# Minibinder design against a Lacticaseibacillus bacteriocin immunity protein

The target is a bacteriocin immunity protein from Lacticaseibacillus, possibly a single domain of it. The site combines helical and loop segments and is rich in aromatic side chains. All structures and binding effects here are computed estimates, untested by experiment.

Target sequence: MGALEHGGVKMKKNEQALYELIDAAYPEHGNFEWIDAYNQILLKYAKALNDGESIEKVRVPMYIELYQLPYFRPMTLSPAGRALYGKLHQDCHDYDAKQLREKALAYGIIMAAGTWGASFGGN

Starting binder, 63 residues: MTREEIKEILKIIFAGKRIVAELKKITKKYAGDSEEGQKALRELRDAMHHLTDAAYELEKKLA

Co-folded model of the target and the binder:
Amino acid sequence: MGALEHGGVKMKKNEQALYELIDAAYPEHGNFEWIDAYNQILLKYAKALNDGESIEKVRVPMYIELYQLPYFRPMTLSPAGRALYGKLHQDCHDYDAKQLREKALAYGIIMAAGTWGASFGGN
Amino acid sequence: MTREEIKEILKIIFAGKRIVAELKKITKKYAGDSEEGQKALRELRDAMHHLTDAAYELEKKLA
Repeated sequence: MGALEHGGVKMKKNEQALYELIDAAYPEHGNFEWIDAYNQILLKYAKALNDGESIEKVRVPMYIELYQLPYFRPMTLSPAGRALYGKLHQDCHDYDAKQLREKALAYGIIMAAGTWGASFGGN
Repeated sequence: MTREEIKEILKIIFAGKRIVAELKKITKKYAGDSEEGQKALRELRDAMHHLTDAAYELEKKLA
């Protein structure tokens, strides 16, 4: 039985791979200040992939949202959580910090243009 | 570096991450609509990236 049911069996290889990493990592458990925000970030980007967003529009913003969490400690995550973060780090940390900033800004402008007002997406 | 030394550095890094998060919140509240505020927010985002990466690398070495 699959760990998560979704309508996205038509996702491309890279999107499916990231989705499966998120699915395996969700939900993270623990008495951490950041745990609820972390799990909401995982849900947000799993939904984006399932809705057809490309890997190129998901991985950088997701990586940024995670490393910005106060007190976030990637190594305290479950093995599946560490695998997810490790993959995002591997894929995104090779970018110069300026390039990550510029890509996040361009994506943030696109996301904000239409819908910033949903209470869940406000953080 | 000893395990105890790494833990001490990590504690300080995580305190710094919290300070940066509060700075980002206050900067957005008071200056989020200005170009200067947006530039400051971008620099605080970069700072958070570096702090998270430093903690990540150190914590991997605790093994």

Changes are always in the binder. Each mutant is made from, and compared with, the best design so far, called the baseline. The first baseline is the starting binder, which the model cannot place reliably on the target.

Mutant 1. Per the model, binding after Phe14Arg and His49Tyr stays about level. Helix 1 trades a ring for a positive charge and helix 2 gains a larger ring, but placement remains uncertain. Neither change is kept.

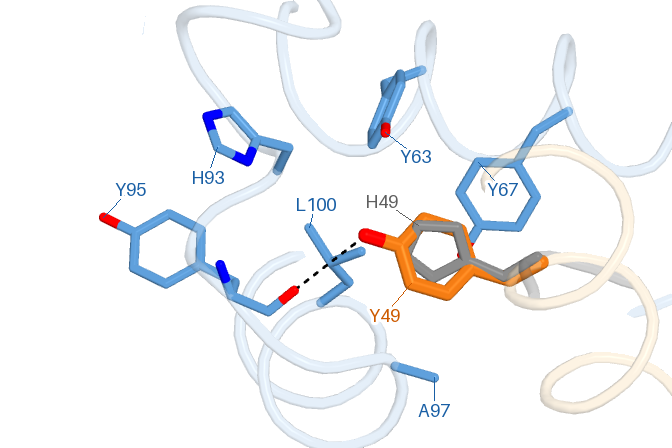
His49Tyr near target Tyr63, Tyr67 and Leu100, with the old side chain gray, the new one orange and target residues blue. These views use one predicted model apiece and draw its polar contacts as dashes; only those that persist from model to model count as bonds in the text.

Mutant 2. With His49Tyr, Asp53Gln and Tyr56His, predicted binding drops. Helix 2 loses a negative charge and exchanges rings at two positions. There are no trustworthy contacts to explain the drop, and the baseline stands.

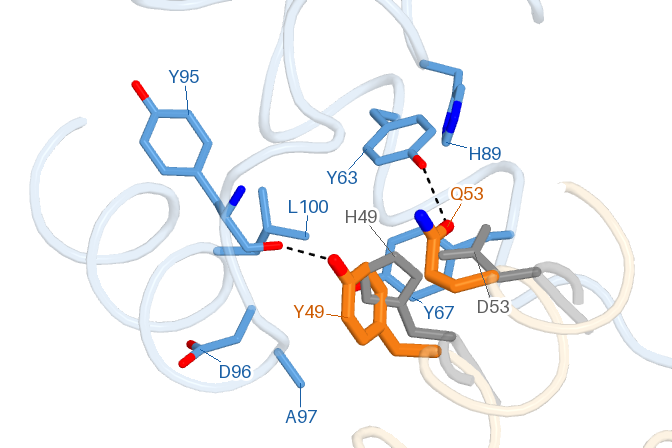
His49Tyr and Asp53Gln with target Tyr63, Tyr67 and His89.

Mutant 3. The binder with Arg18Phe and Glu57Asp is predicted to be comparable to the baseline. A new ring in helix 1 and a shorter acid in helix 2 leave the pose unresolved, and neither is retained.

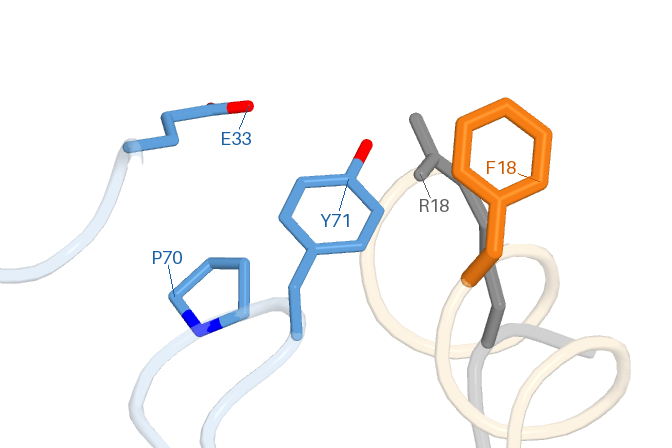
Arg18Phe with target Glu33, Pro70 and Tyr71.

Mutant 4. Modelled binding after His49Glu and Thr52Tyr moves downward. Helix 2 gains an acid and a bulky ring, but without a reliable pose the cause is unclear. Both are discarded.

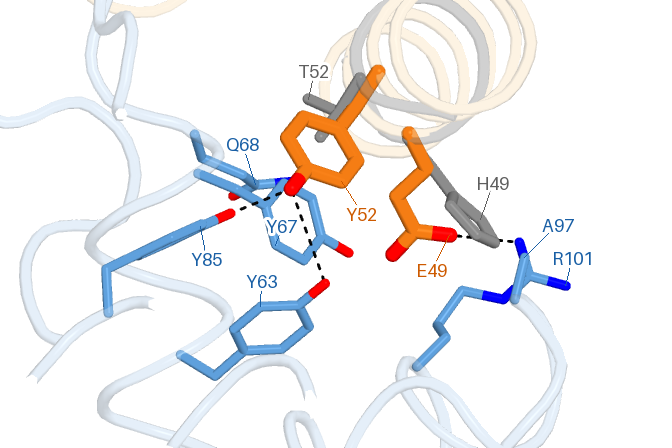
His49Glu and Thr52Tyr with target Tyr67, Tyr85 and Arg101, the old binder overlaid on the new pose.

Mutant 5. With Arg45Gly and Thr52Glu, binding holds roughly steady, per the model. Both changes make helix 2 more negative, and glycine generally loosens a helix. Placement is still uncertain and the baseline stays.

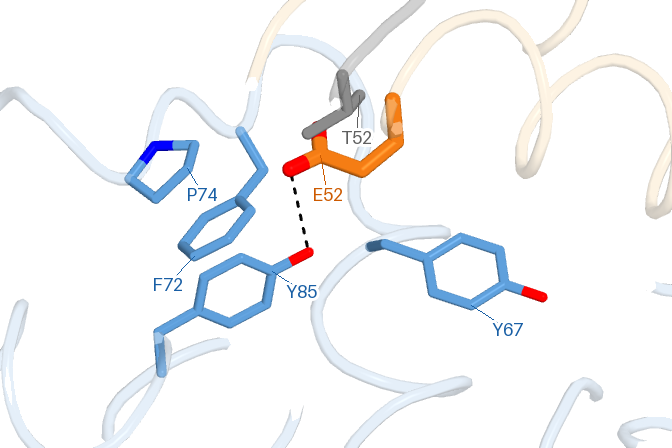
Thr52Glu with target Tyr67, Phe72, Pro74 and Tyr85.

Mutant 6. The binder with Lys17Trp and Arg45Ile is a weaker predicted hit. Each helix exchanges a positive charge for a hydrophobic group, with no dependable contacts to interpret. Neither change is kept.

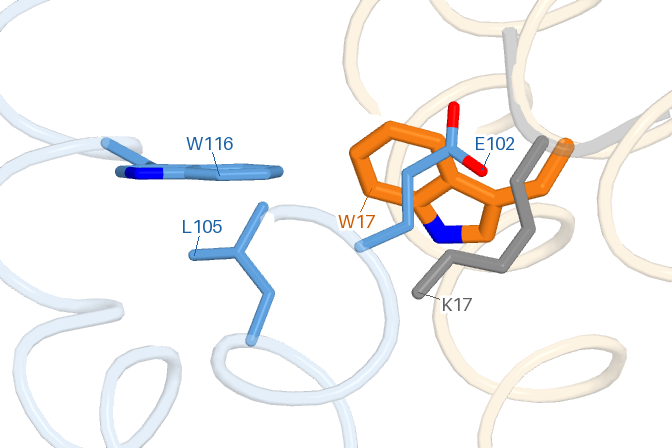
Lys17Trp with target Glu102, Leu105 and Trp116, the old binder overlaid on the new pose.

Mutant 7. Per the model, binding after Lys17Arg, His49Lys and Thr52Phe moves upward, and a well-defined pose appears. In helix 1, Arg17 hydrogen-bonds to the backbone of target Phe72. In helix 2, Lys49 lies along target Tyr67, Ala97 and Leu100, while Phe52 nestles among target Tyr67, Phe72, Pro74 and Tyr85. Lysine's carbon chain and the phenyl ring plausibly suit these nonpolar surfaces, though no change can be credited alone. This becomes the baseline.

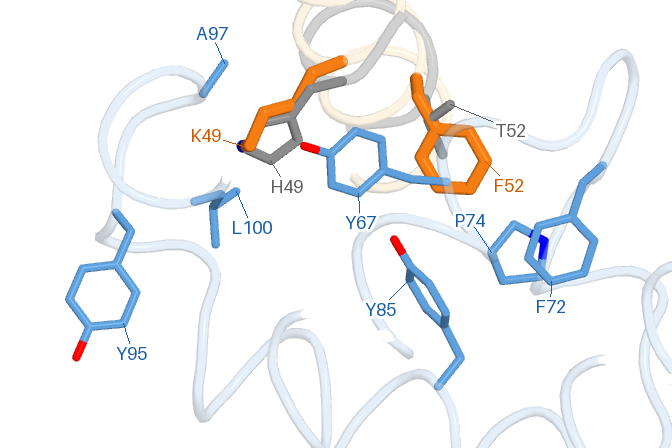
His49Lys and Thr52Phe with target Tyr67, Phe72, Pro74, Tyr85 and Leu100.

Mutant 8. With Glu59Ala and Lys60Met, predicted binding falls sharply and the pose becomes unreliable. In the baseline, both helix 2 residues touch target Met75, and Glu59 forms a salt bridge with target Arg73. Alanine cannot make that bridge, a likely cost, although the changes are not separated. Both are dropped.

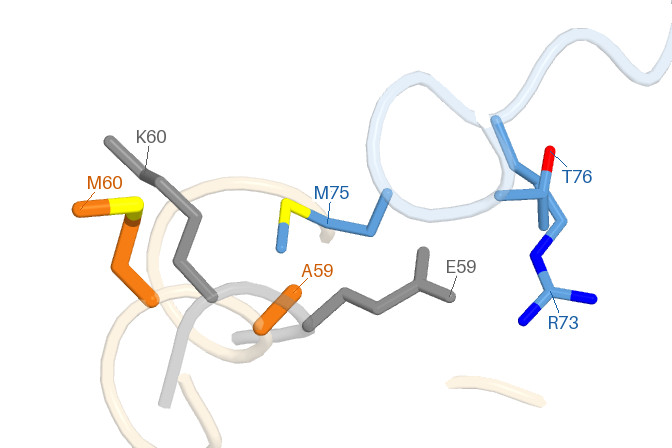
Glu59Ala and Lys60Met with target Arg73 and Met75, the mutant overlaid on the earlier pose.

Mutant 9. The binder with Arg45Val and Lys60Leu is a stronger predicted hit. Val45 preserves arginine's contact and backbone hydrogen bond with target Gln68, and adds contacts with target Arg101 and Trp116. Removing a positive charge near Arg101 may help. Leu60, like the lysine, rests against target Met75, a natural partner for a hydrophobic side chain, though binder Tyr56 loses touch with that methionine. Both changes enter the baseline.

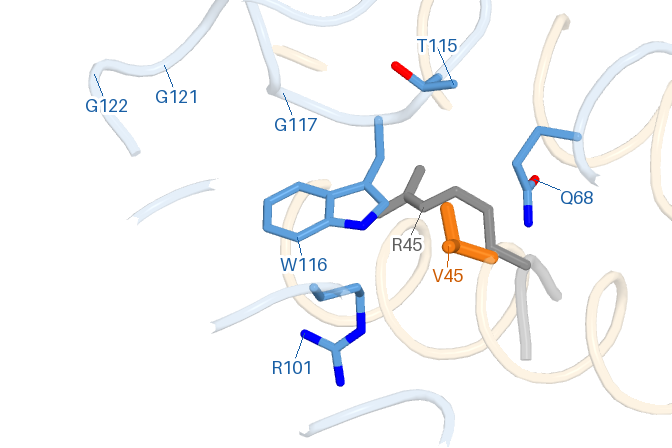
Arg45Val with target Gln68, Arg101 and Trp116.

Mutant 10. Modelled binding after Ala21Arg, Lys28Leu and Tyr56His moves steeply downward, leaving no dependable pose. In the baseline, Ala21 of helix 1 sits against target Pro70, where arginine may be too large, and Lys28 only grazes target Gly114 and Thr115. Tyr56 of helix 2 spans target Pro74, Tyr85 and His89, which a smaller, more polar ring may cover poorly. None is kept.

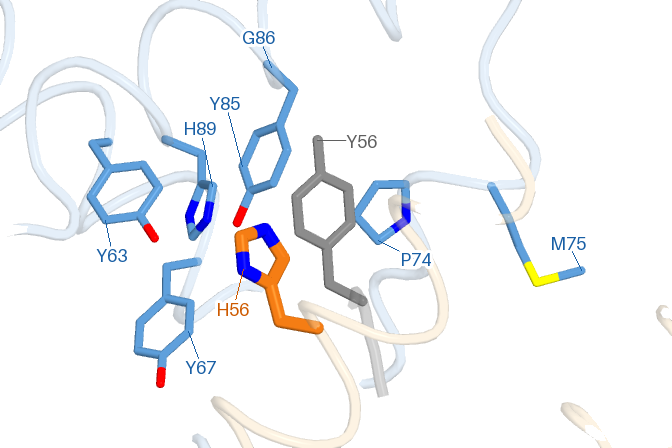
Tyr56His with target Pro74, Tyr85 and His89.

Mutant 11. With Leu41Ile and Glu43Asp in helix 2, binding drops, per the model. Leu41 touches target Trp116, whereas isoleucine, which branches nearer the backbone, holds no lasting contact. Neither acid at 43 engages the target steadily. The lost packing may outweigh a new hydrogen bond between binder Asp53 and target Tyr63. The baseline stands.

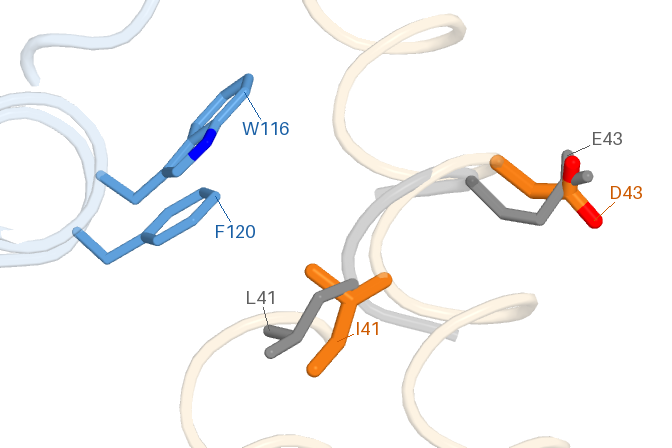
Leu41Ile and Glu43Asp with target Trp116 and Phe120.

Mutant 12. The binder with Arg18Ile, Asp53Met and Glu59Val is a far weaker predicted hit and cannot be placed reliably. In the baseline, Arg18 leans on target Tyr71 and Asp53 brushes target Tyr63 and His89. As in mutant 8, Glu59 is gone, so its salt bridge with target Arg73 is a shared suspect. All three changes are discarded.

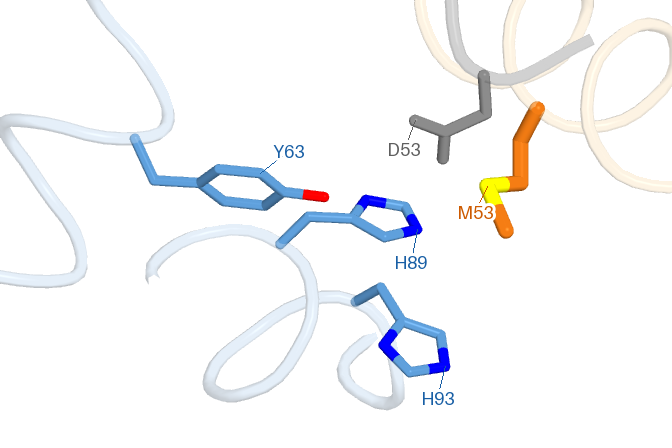
Asp53Met with target Tyr63, His89 and His93, the mutant overlaid on the earlier pose.

Mutant 13. Per the model, binding after Ile12Val and Arg18Pro in helix 1 moves downward. Pro18 keeps arginine's contact with target Tyr71, and position 12 has no stable target partner either way. Binder Lys28 gains contact with target Ala118, while Val45 loses target Arg101. These shifts do not clearly explain the decline, and the pair is dropped.

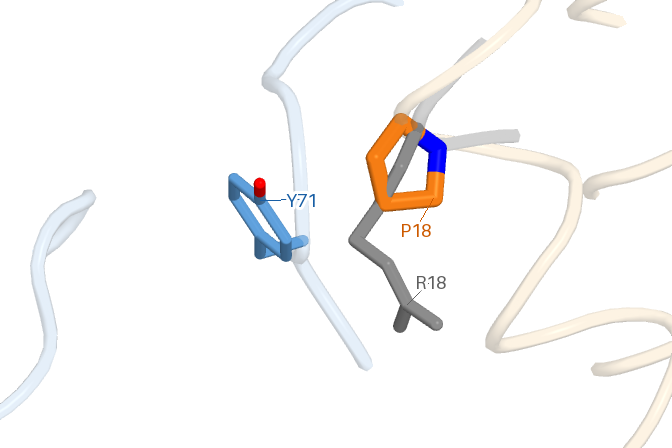
Arg18Pro with target Tyr71.

Mutant 14. With Asp33Glu and Phe52His, predicted binding falls sharply and placement becomes uncertain. Asp33 lies in the binder's loop, with no lasting target contact. The likelier cause is therefore polar histidine replacing Phe52 among target Tyr67, Phe72, Pro74 and Tyr85. The baseline stays.

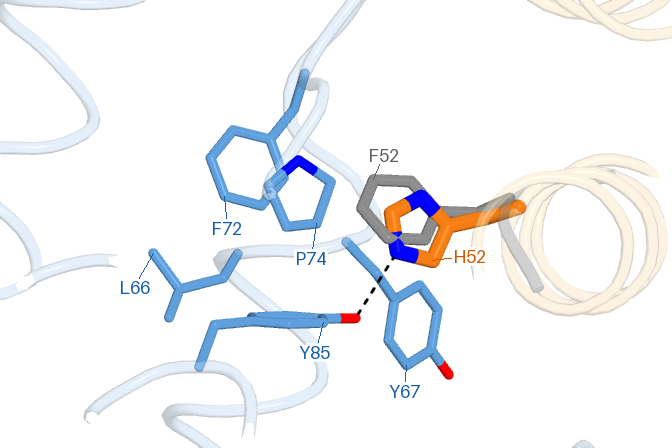
Phe52His with target Leu66, Tyr67, Phe72, Pro74 and Tyr85.

Mutant 15. The binder with Leu41Ile, His50Trp and Tyr56Leu is a far weaker predicted hit, with no reliable pose. These helix 2 changes remove the leucine touching target Trp116, add bulk where His50 skims target Ala97, and take away the ring spanning target Pro74, Tyr85 and His89. Every mutant replacing Tyr56 so far fares worse, suggesting that its broad ring matters, though it is never changed alone. None is retained.

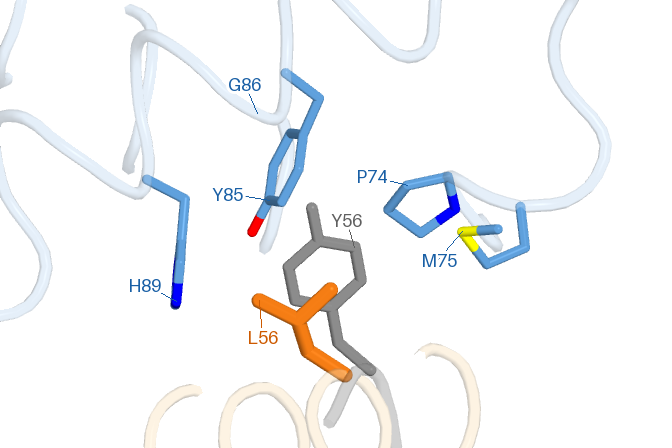
Tyr56Leu with target Pro74, Tyr85 and His89, the mutant overlaid on the earlier pose.

Mutant 16. Modelled binding after Lys28Ser and Phe52Leu moves upward. Position 28 stays peripheral, its light contact shifting from target Gly114 and Thr115 to Gly117 and Ala118. Leu52 keeps target Tyr67, Phe72 and Pro74 but gives up Tyr85, so this patch apparently accepts a hydrophobic group without a ring. Binder Arg17 switches its hydrogen bond from the backbone of target Phe72 to that of Tyr67. Binder Asp53 bonds to target Tyr63, and Tyr56 regains target Met75, hinting at a closer fit. Both changes are carried forward.

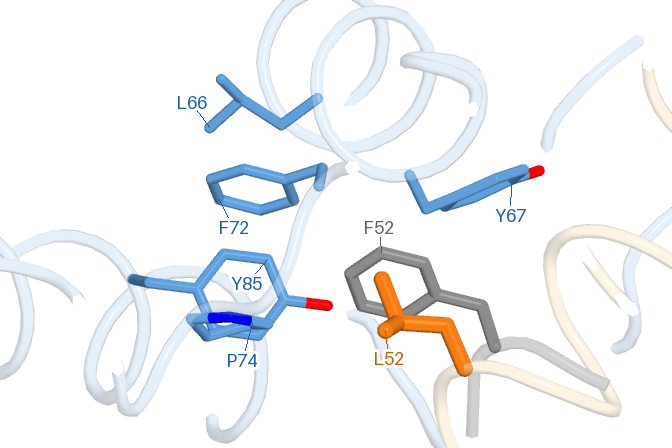
Phe52Leu with target Leu66, Tyr67, Phe72, Pro74 and Tyr85.

Mutant 17. With Arg18Pro and Leu23Ala in helix 1, binding rises, per the model. Arg18 touches target Tyr71, while Pro18 fits against both Tyr71 and Pro70. Position 23 has no steady target contact before or after, and binder Asp46 gains contact with target Arg101. Proline often stacks well on aromatic rings, but it can bend a helix and also appears in the weaker mutant 13, so any benefit seems to depend on context. Both changes are kept.

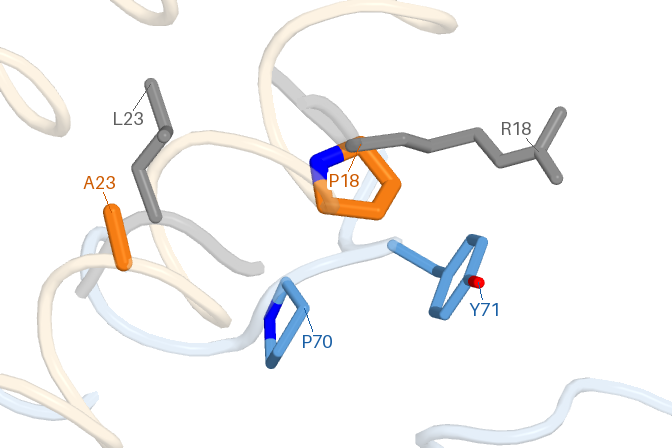
Arg18Pro and Leu23Ala with target Pro70 and Tyr71.

Mutant 17 is the best design overall, with a confidently modelled interface and far better predicted binding than the start. It carries Lys17Arg, Arg18Pro, Leu23Ala, Lys28Ser, Arg45Val, His49Lys, Thr52Leu and Lys60Leu.

Final binder: MTREEIKEILKIIFAGRPIVAEAKKITSKYAGDSEEGQKALRELVDAMKHLLDAAYELELKLA

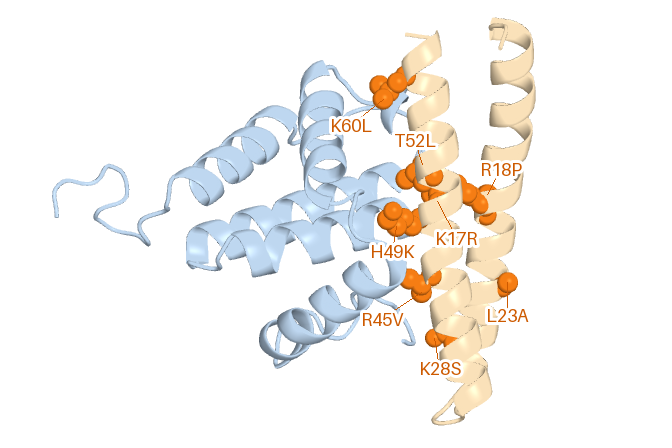
The final complex, with the target pale blue, the binder pale orange and side chains that differ from the start as orange spheres.

The predictions favor a hydrophobic center on binder helix 2: leucine or phenylalanine at 52 against target Tyr67, Phe72 and Pro74, and tyrosine at 56 across target Pro74, Met75, Tyr85 and His89. Around it, they favor Lys49 along target Tyr67 and Leu100, uncharged Val45 near target Gln68 and Arg101, and Leu60 against target Met75. Acids complement the target's polar rim, with binder Glu59 pairing with Arg73, Asp46 with Arg101, Asp53 with Tyr63 and Glu57 with His89. On helix 1, the favored arrangement has Arg17 donating hydrogen bonds to the backbone of target Tyr67 and Leu69, and compact residues at 18 and 21 against target Pro70.

The predictions argue against losing the acid at 59, replacing Tyr56 or putting histidine at 52, and more tentatively against isoleucine at 41 or arginine at 21. Every mutant carries several changes, so each single-position preference remains an inference.